# Designing a minibinder for flagellar FliJ

The target is the flagellar FliJ protein from unclassified Paracoccaceae.

Target sequence: MHKLKELKKYNLLQVKEKLKRQKSINELSQIQADEAKCQTINRELDRLLSENHALIEEIGVQSFVSNRRLMQKMFDQKEVISNRLEFLDNEKLAVLAEVKKSNARDEIVERKKNKVKKQVRETLFKKQDENLGVTKRGQ

Starting binder: DELEKLIRKLEVLFKELTNGKESLDEIDELIDEVEDYFEEVIDSDDDYDKGKIEYFLFFLRALRVFIAIRKL

Computed backbone of the complex, before any changes:
């Protein structure tokens, strides 16, 4: 009876840990999706910054900035994206560390759970031997 | 002409940007239209028109990046 309550307790701990780990895995997936978006934008910024167009002022868009201002804006956005990628990398490392800790805790609980299961099995075998009257001293 | 029509579409899109109503779909559609027009004129002997269209594409792609960053 007490051993079965103990098994339920370990099962609940593992469910809680699994839910926490799933939340971290979902968070990691979102970080990776954001990272991919930023990497795509970063590659496009690199491509655009490498291009040289001499005929900028001839397009006739009267309400827009000169090429010099456009290039400056792209350099500013490149820094924004670089900072965001650094932030995402740091968040990714933190989430991975939490998953590693969660896995380690789960392994400890699993080992304790297996010990209790073995004890329950051994108790049942003792009761079975007693019921069958395996003791032959009375003949 | 076709180029002037495309420039007017950019002006409308730019007003939407200033009002916060921009969409990646709208800028992508305009980029596709300008790319289609460029394919029609790429073999022409008029280097001025090619350069103007190339700058237009460059500008639209830069604008697309700015819109994409705003939506992060």

All structures and binding changes here are computed predictions, not laboratory observations.

## The binder's third helix

Trial 1 puts threonine in place of the binder's Phe66, which rests against the target's Leu70, Lys73, Met74 and Gln77. Would discarding this variant mean missing a better binder?

Result: No, predicted binding declines, so the starting design remains the baseline, the best so far. Thr66 makes a hydrogen bond to Gln77, which apparently cannot replace the ring's broad packing.

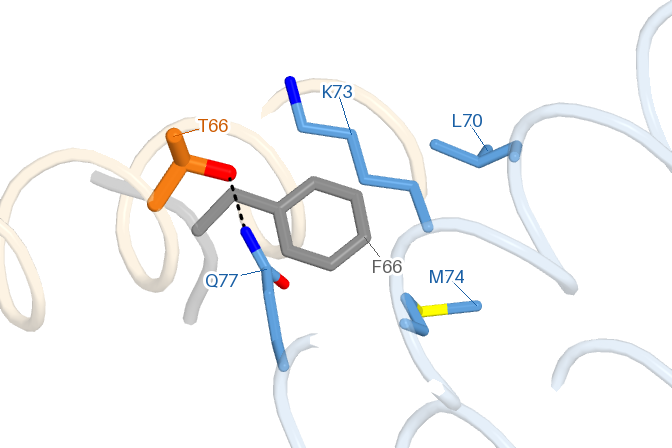
Threonine (new, orange) in place of Phe66 (old, gray), with the target's Leu70, Lys73, Met74 and Gln77 (blue). Each close-up shows one of several predicted models, with close polar atoms joined by dashes; only those that persist from model to model count as bonds in the text.

Trial 2 puts glutamate in place of both Thr18 and Lys52, and threonine in place of Val65. Thr18, in helix 1, has no steady contact; Lys52 touches the target's Ile59, and Val65 its Glu44 and Leu45. Is affinity gained or lost?

Result: Predicted affinity falls sharply. No reliable bound arrangement emerges, so contacts cannot explain the loss.

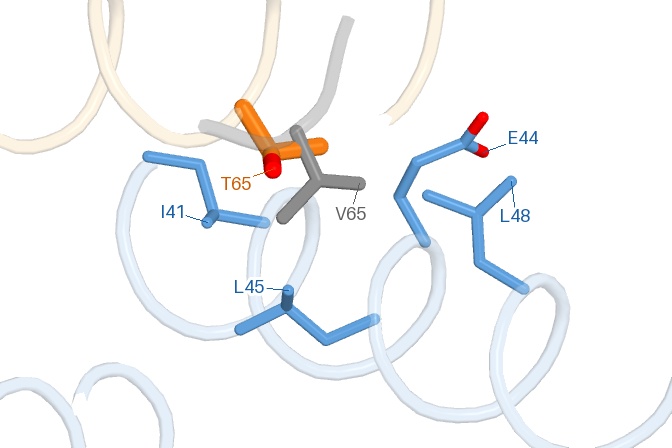
Threonine in place of Val65, with target Ile41, Glu44, Leu45 and Leu48.

Trial 3 has arginine in place of Leu57, leucine in place of Phe58 and tyrosine in place of Phe59. Leu57 makes no steady contact, Phe58 meets the target's Leu48, Glu51, Leu70 and Met74, and Phe59 its Phe64. Is binding weaker or stronger?

Result: Stronger, the model predicts, and all three mutations enter the baseline. Leu58 lies against Glu51, Asn52 and Leu55, Tyr59 reaches Leu70, and Arg57 stays off the interface. The helix may seat better, though no mutation earns individual credit.

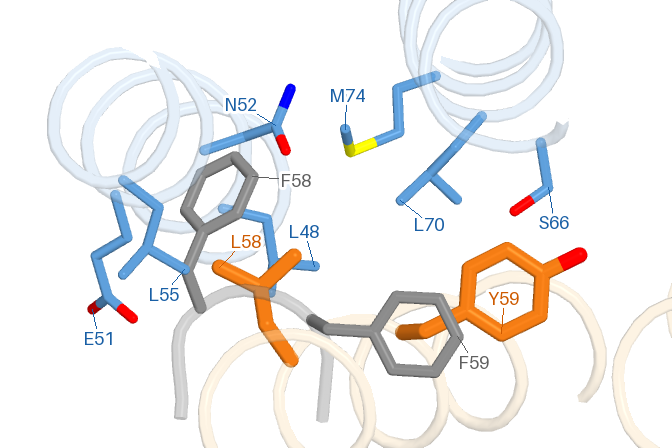
Leucine in place of Phe58 and tyrosine in place of Phe59, with target Glu51, Asn52, Leu55 and Leu70.

Trial 4 puts aspartate in place of Ala68, which grazes the target's Ile41. How does it compare with the baseline?

Result: Predicted binding is about equal, and the baseline stays. Asp68 also only grazes Ile41, suggesting a position exposed enough to tolerate charge.

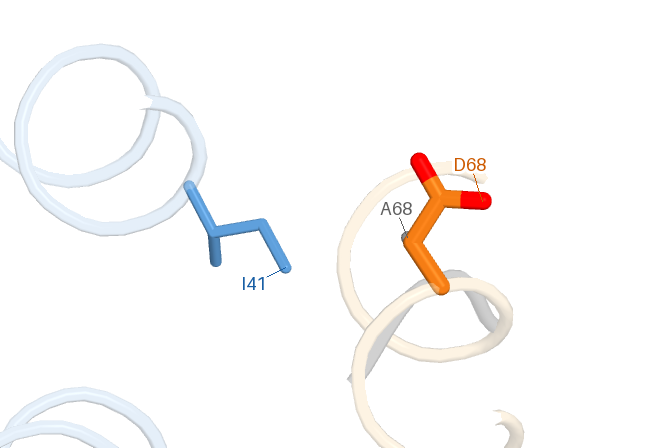
Aspartate in place of Ala68, with target Ile41.

## Around binder positions 55, 58 and 61

Trial 5 has glutamine in place of Glu11, serine in place of Thr18 and aspartate in place of Leu58. Glu11 brushes the target's Ser66, Thr18 now touches its Lys73, and Leu58 covers Glu51, Asn52 and Leu55. Is this worthwhile?

Result: Probably not; predicted binding drops steeply, with no dependable placement on the target. Burying an acid near Glu51 is one possible cause.

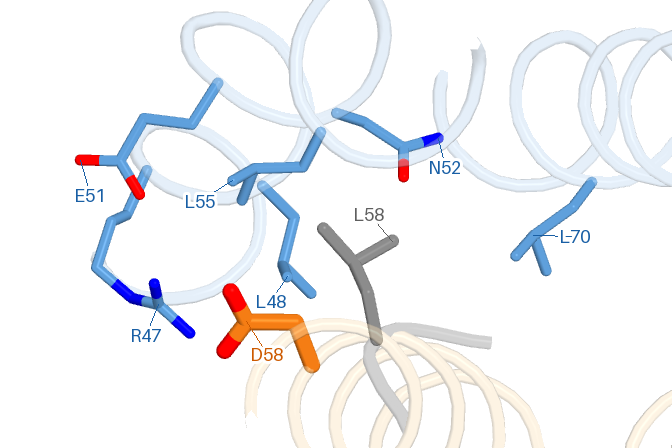
Aspartate in place of Leu58, with target Glu51, Asn52 and Leu55.

Trial 6 has histidine in place of Glu11, phenylalanine in place of Tyr55 and lysine in place of Arg61. Glu11 skims the target's Ser66; Tyr55 contacts its Val61, Phe64, Asn67 and Leu70; Arg61 lies on Leu48 and forms salt bridges with Glu44 and Glu51. Would skipping this variant forfeit a better binder?

Result: No, modelled binding is about the same. His11 still skims Ser66, Phe55 meets Leu55 and Asn67, and Lys61 keeps Leu48 and the Glu51 bridge. Retaining a ring and a positive charge may suffice.

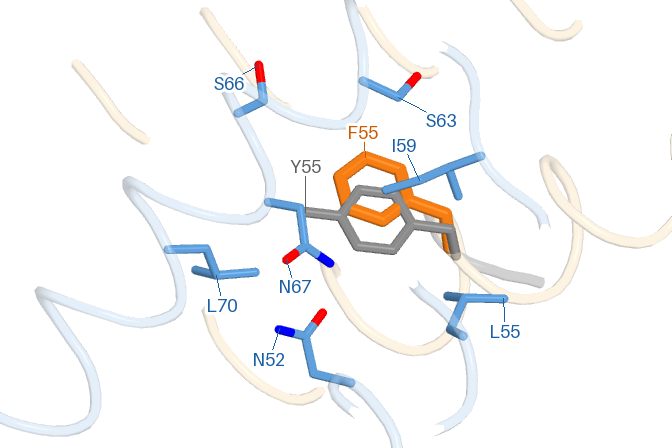
Phenylalanine in place of Tyr55, with target Leu55, Asn67 and Leu70.

Trial 7 has leucine in place of Phe56, glutamate in place of Leu58 and valine in place of Ile69. Phe56 lacks steady contacts, Leu58 sits by the target's Glu51, and Ile69 meets its Ile41, Gln77 and Ile81. Does affinity rise or fall?

Result: Computed affinity falls greatly. Glu58 pairs with the target's Arg47 but approaches the like-charged Glu51, and the binder's Arg61 loses both salt bridges, plausibly a costly exchange. Val69 trades Ile41 for Val80.

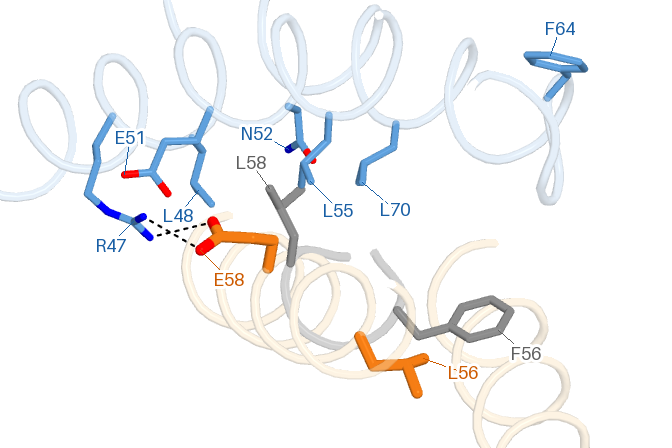
Glutamate in place of Leu58 and leucine in place of Phe56, with target Arg47, Glu51 and Leu55.

Trial 8 has tyrosine in place of Gly51, proline in place of Tyr55 and alanine in place of Arg61. Gly51 grazes the target's Ile59, Tyr55 spans Val61 to Leu70, and Arg61 bridges Glu44 and Glu51. Weaker or stronger?

Result: Much weaker, by prediction. Tyr51 gains packing against Ile59, but Pro55 contacts only Leu55 and Ala61 forms no salt bridges. Proline may also distort the helix.

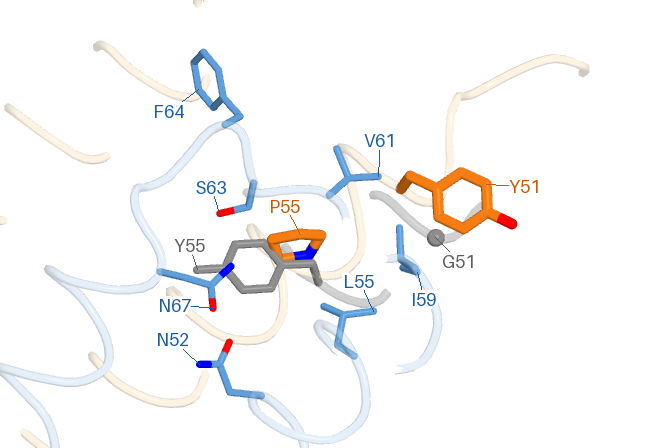
Proline in place of Tyr55 and tyrosine in place of Gly51, with target Leu55, Ile59, Val61 and Phe64.

Trial 9 has tyrosine in place of Phe14, alanine in place of Tyr55 and lysine in place of Leu58. Phe14, in helix 1, rests on the target's Arg69, Leu70 and Lys73, while the other two cover the stretch from Glu51 to Leu70. How does this variant compare?

Result: Its predicted binding is far below the baseline's, and the binder shifts position. Tyr14 meets Phe64 and Lys73, Ala55 only Leu55, and Lys58 touches Glu51 and hydrogen-bonds to the Asn52 backbone. Lost hydrophobic bulk at 55 and 58 is a likely cause.

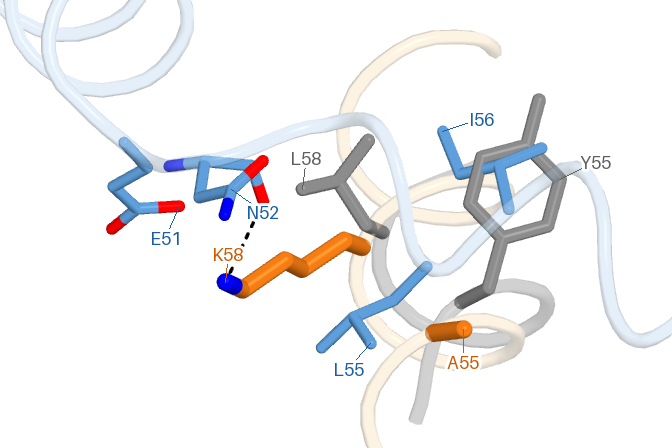
Alanine in place of Tyr55 and lysine in place of Leu58, with target Glu51, Asn52 and Leu55, the old binder overlaid on the new pose.

Trial 10 has histidine in place of Phe14, asparagine in place of Arg61 and serine in place of Ala62. Phe14 and Ala62 both touch the target's Leu70, and Arg61 pairs with its Glu44 and Glu51. Worth adopting?

Result: Probably not; a large fall in binding is predicted. His14 keeps only Lys73, while Asn61 and Ser62 make just glancing contacts. As in trial 8, the missing salt bridges may matter.

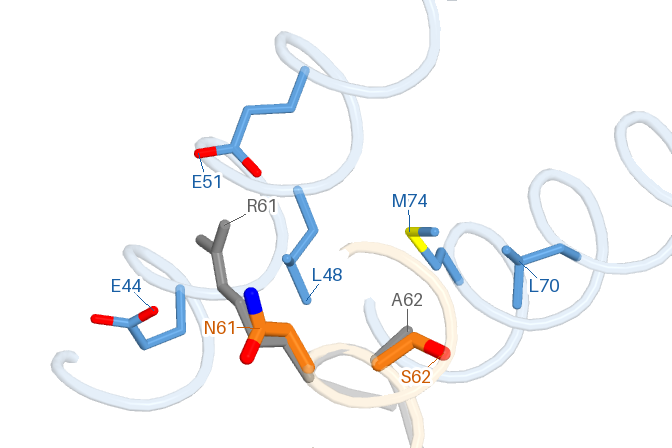
Asparagine in place of Arg61 and serine in place of Ala62, with target Glu44, Leu48, Glu51 and Leu70.

## Helix 1 and the flanks of helix 3

Trial 11 puts proline in place of Phe14, which lies against the target's Arg69, Leu70 and Lys73. Would passing it over mean missing a better binder?

Result: No, expected binding is about level. Pro14 scarcely reaches Lys73, so the ring's contacts seem dispensable.

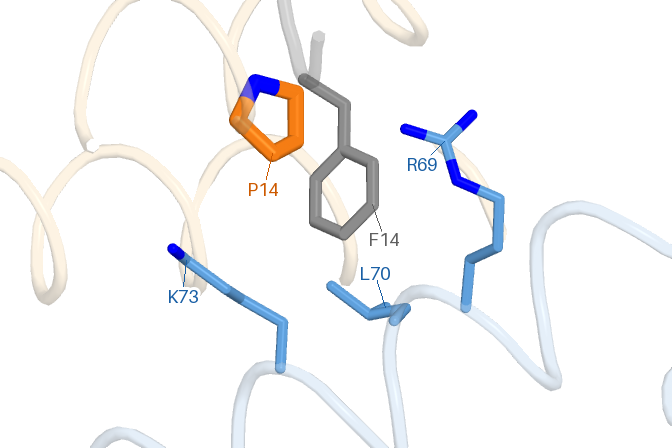
Proline in place of Phe14, with target Arg69, Leu70 and Lys73.

Trial 12 puts threonine in place of Val65, which contacts the target's Glu44, Leu45 and Leu48. Is affinity gained or lost?

Result: It is gained in the model, and Thr65 joins the baseline. Thr65 packs against Leu45 alone, and the binder's Glu11 gains a hydrogen bond to the target's Ser66. These contacts do not clearly explain the gain, but threonine alone seems unlikely to have caused trial 2's loss.

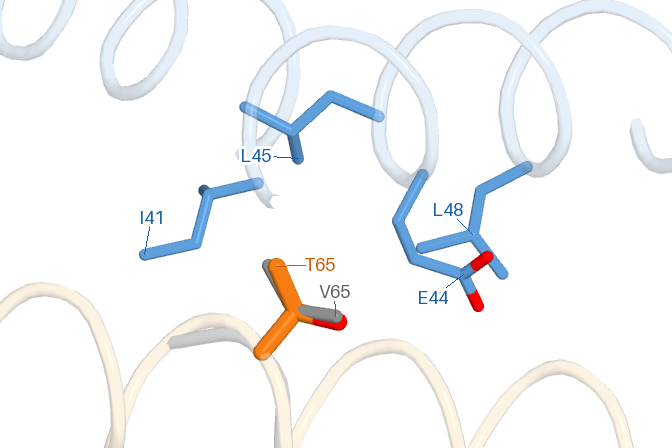
Threonine in place of Val65, with target Glu44, Leu45 and Leu48.

Trial 13 has isoleucine in place of Thr18, methionine in place of Phe66 and valine in place of Ile69. Thr18 touches the target's Lys73, Phe66 spans Leu70 to Gln77, and Ile69 meets Ile41, Gln77 and Ile81. Weaker or stronger?

Result: Weaker, the model suggests. Ile18 loses Lys73, Met66 loses Leu70 and Val69 loses Ile41. Thinner packing at these positions may outweigh contacts gained elsewhere.

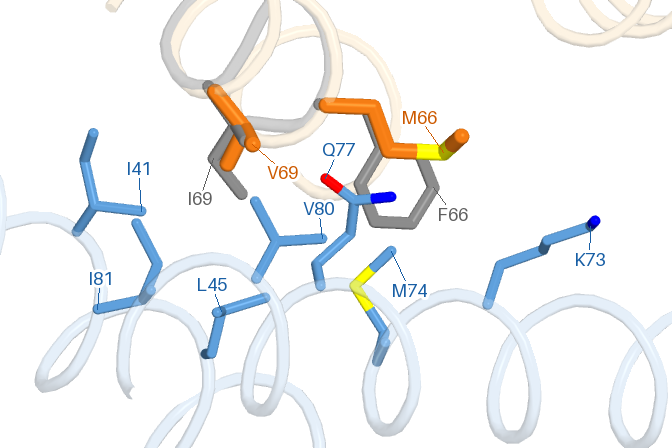
Methionine in place of Phe66 and valine in place of Ile69, with target Ile41, Met74, Gln77 and Ile81.

Trial 14 has aspartate in place of Glu54, glutamine in place of Leu58 and tryptophan in place of Arg61. Glu54 and Leu58 touch the target's Leu55, and Arg61 bridges its Glu44 and Glu51. How does this fare against the baseline?

Result: Predicted binding is far poorer, and no trustworthy complex forms. Polarity at 58 and lost charge at 61 are both suspects.

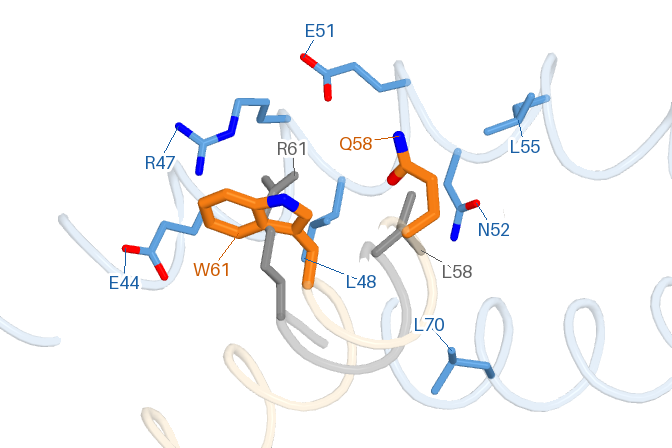
Glutamine in place of Leu58 and tryptophan in place of Arg61, with target Glu44, Leu48, Glu51 and Leu55.

Trial 15 has valine in place of Leu13, tyrosine in place of Phe14 and glutamate in place of Lys52. Phe14 meets the target's Arg69, Leu70 and Lys73; the other two currently lack steady contacts. Is this worthwhile?

Result: Probably, yes; a binding gain is predicted, and all three enter the baseline. Val13 stays off the interface and Tyr14 keeps Lys73. Glu52 lies against Ile59 and hydrogen-bonds to Ser63 and the Gly60 backbone. This anchor may help, though it is not tested alone.

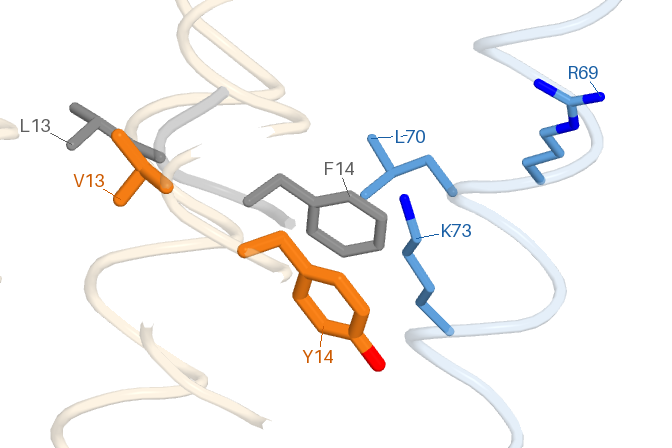
Tyrosine in place of Phe14 and valine in place of Leu13, with target Arg69, Leu70 and Lys73.

Trial 16 puts methionine in place of Glu4, which touches the target's Gln62 from early in helix 1. Would dropping it mean missing a better binder?

Result: No, predicted binding is essentially unchanged, and Glu4 stays. Met4 keeps the same contact, which apparently needs no charge.

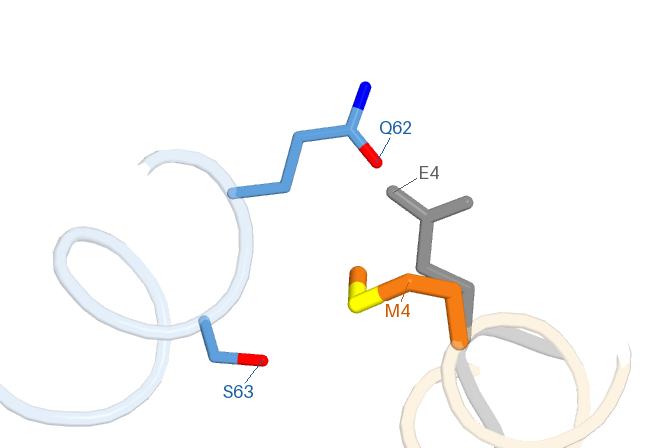
Methionine in place of Glu4, with target Gln62 and Ser63.

Trial 17 has tyrosine in place of Glu11, asparagine in place of Glu54 and glutamate in place of Ala68. Glu11 hydrogen-bonds to the target's Ser66, Glu54 rests on its Leu55, and Ala68 grazes Ile41. Does affinity rise or fall?

Result: Predicted affinity falls. All three new side chains make only faint contact, the Ser66 bond from position 11 disappears, and the binder's Glu52 releases Ile59 and Gly60. These losses may together account for the decline.

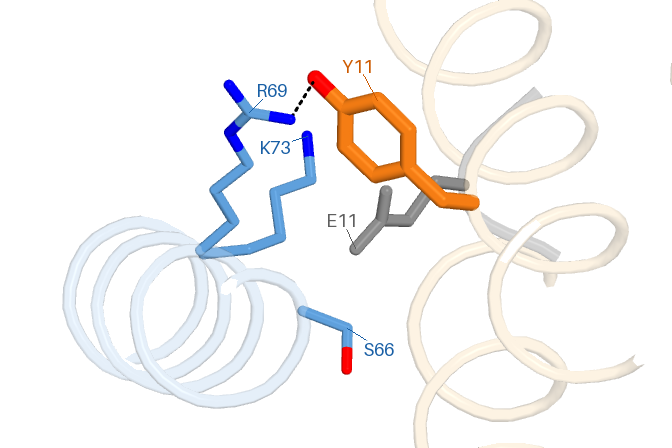
Tyrosine in place of Glu11, with target Ser66, Arg69 and Lys73.

## What this target wants

The best design comes from trial 15, retains the mutations of trials 3 and 12, and is predicted to bind far better than the start.

Final binder: DELEKLIRKLEVVYKELTNGKESLDEIDELIDEVEDYFEEVIDSDDDYDKGEIEYFRLYLRALRTFIAIRKL

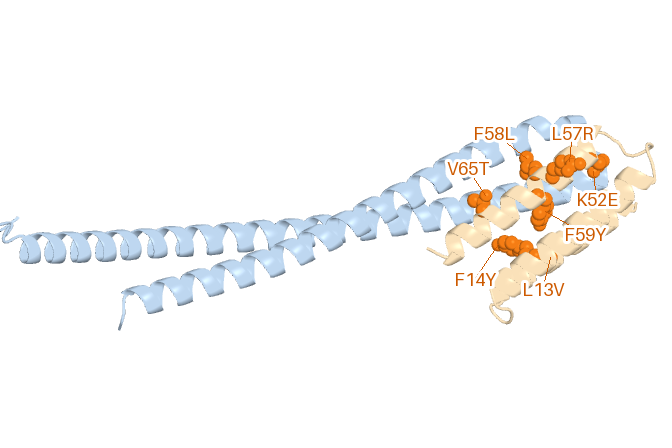
The final complex, with the target pale blue, the binder pale orange and side chains that differ from the start as orange spheres.

The predictions favor an interface carried by the binder's third helix. They prefer an aromatic ring at 55 near the target's Asn67 and Leu70, leucine at 58 against its Leu55, and a long positive side chain at 61 facing Glu44 and Glu51. Further along, they favor threonine at 65 by Leu45, phenylalanine at 66 across Leu70 to Gln77, and isoleucine at 69 reaching Ile41 and Ile81. The best design also has Tyr59 by the target's Leu70 and Lys73, and Glu52 anchoring near its Gly60. Binder positions 4, 14 and 68 appear tolerant.

The predictions argue against polar or charged residues at 58, losing the charge at 61, and smaller side chains at 55, 66 or 69. Only the preferences at 65 and 66 rest on single mutations; the others are inferred from combinations.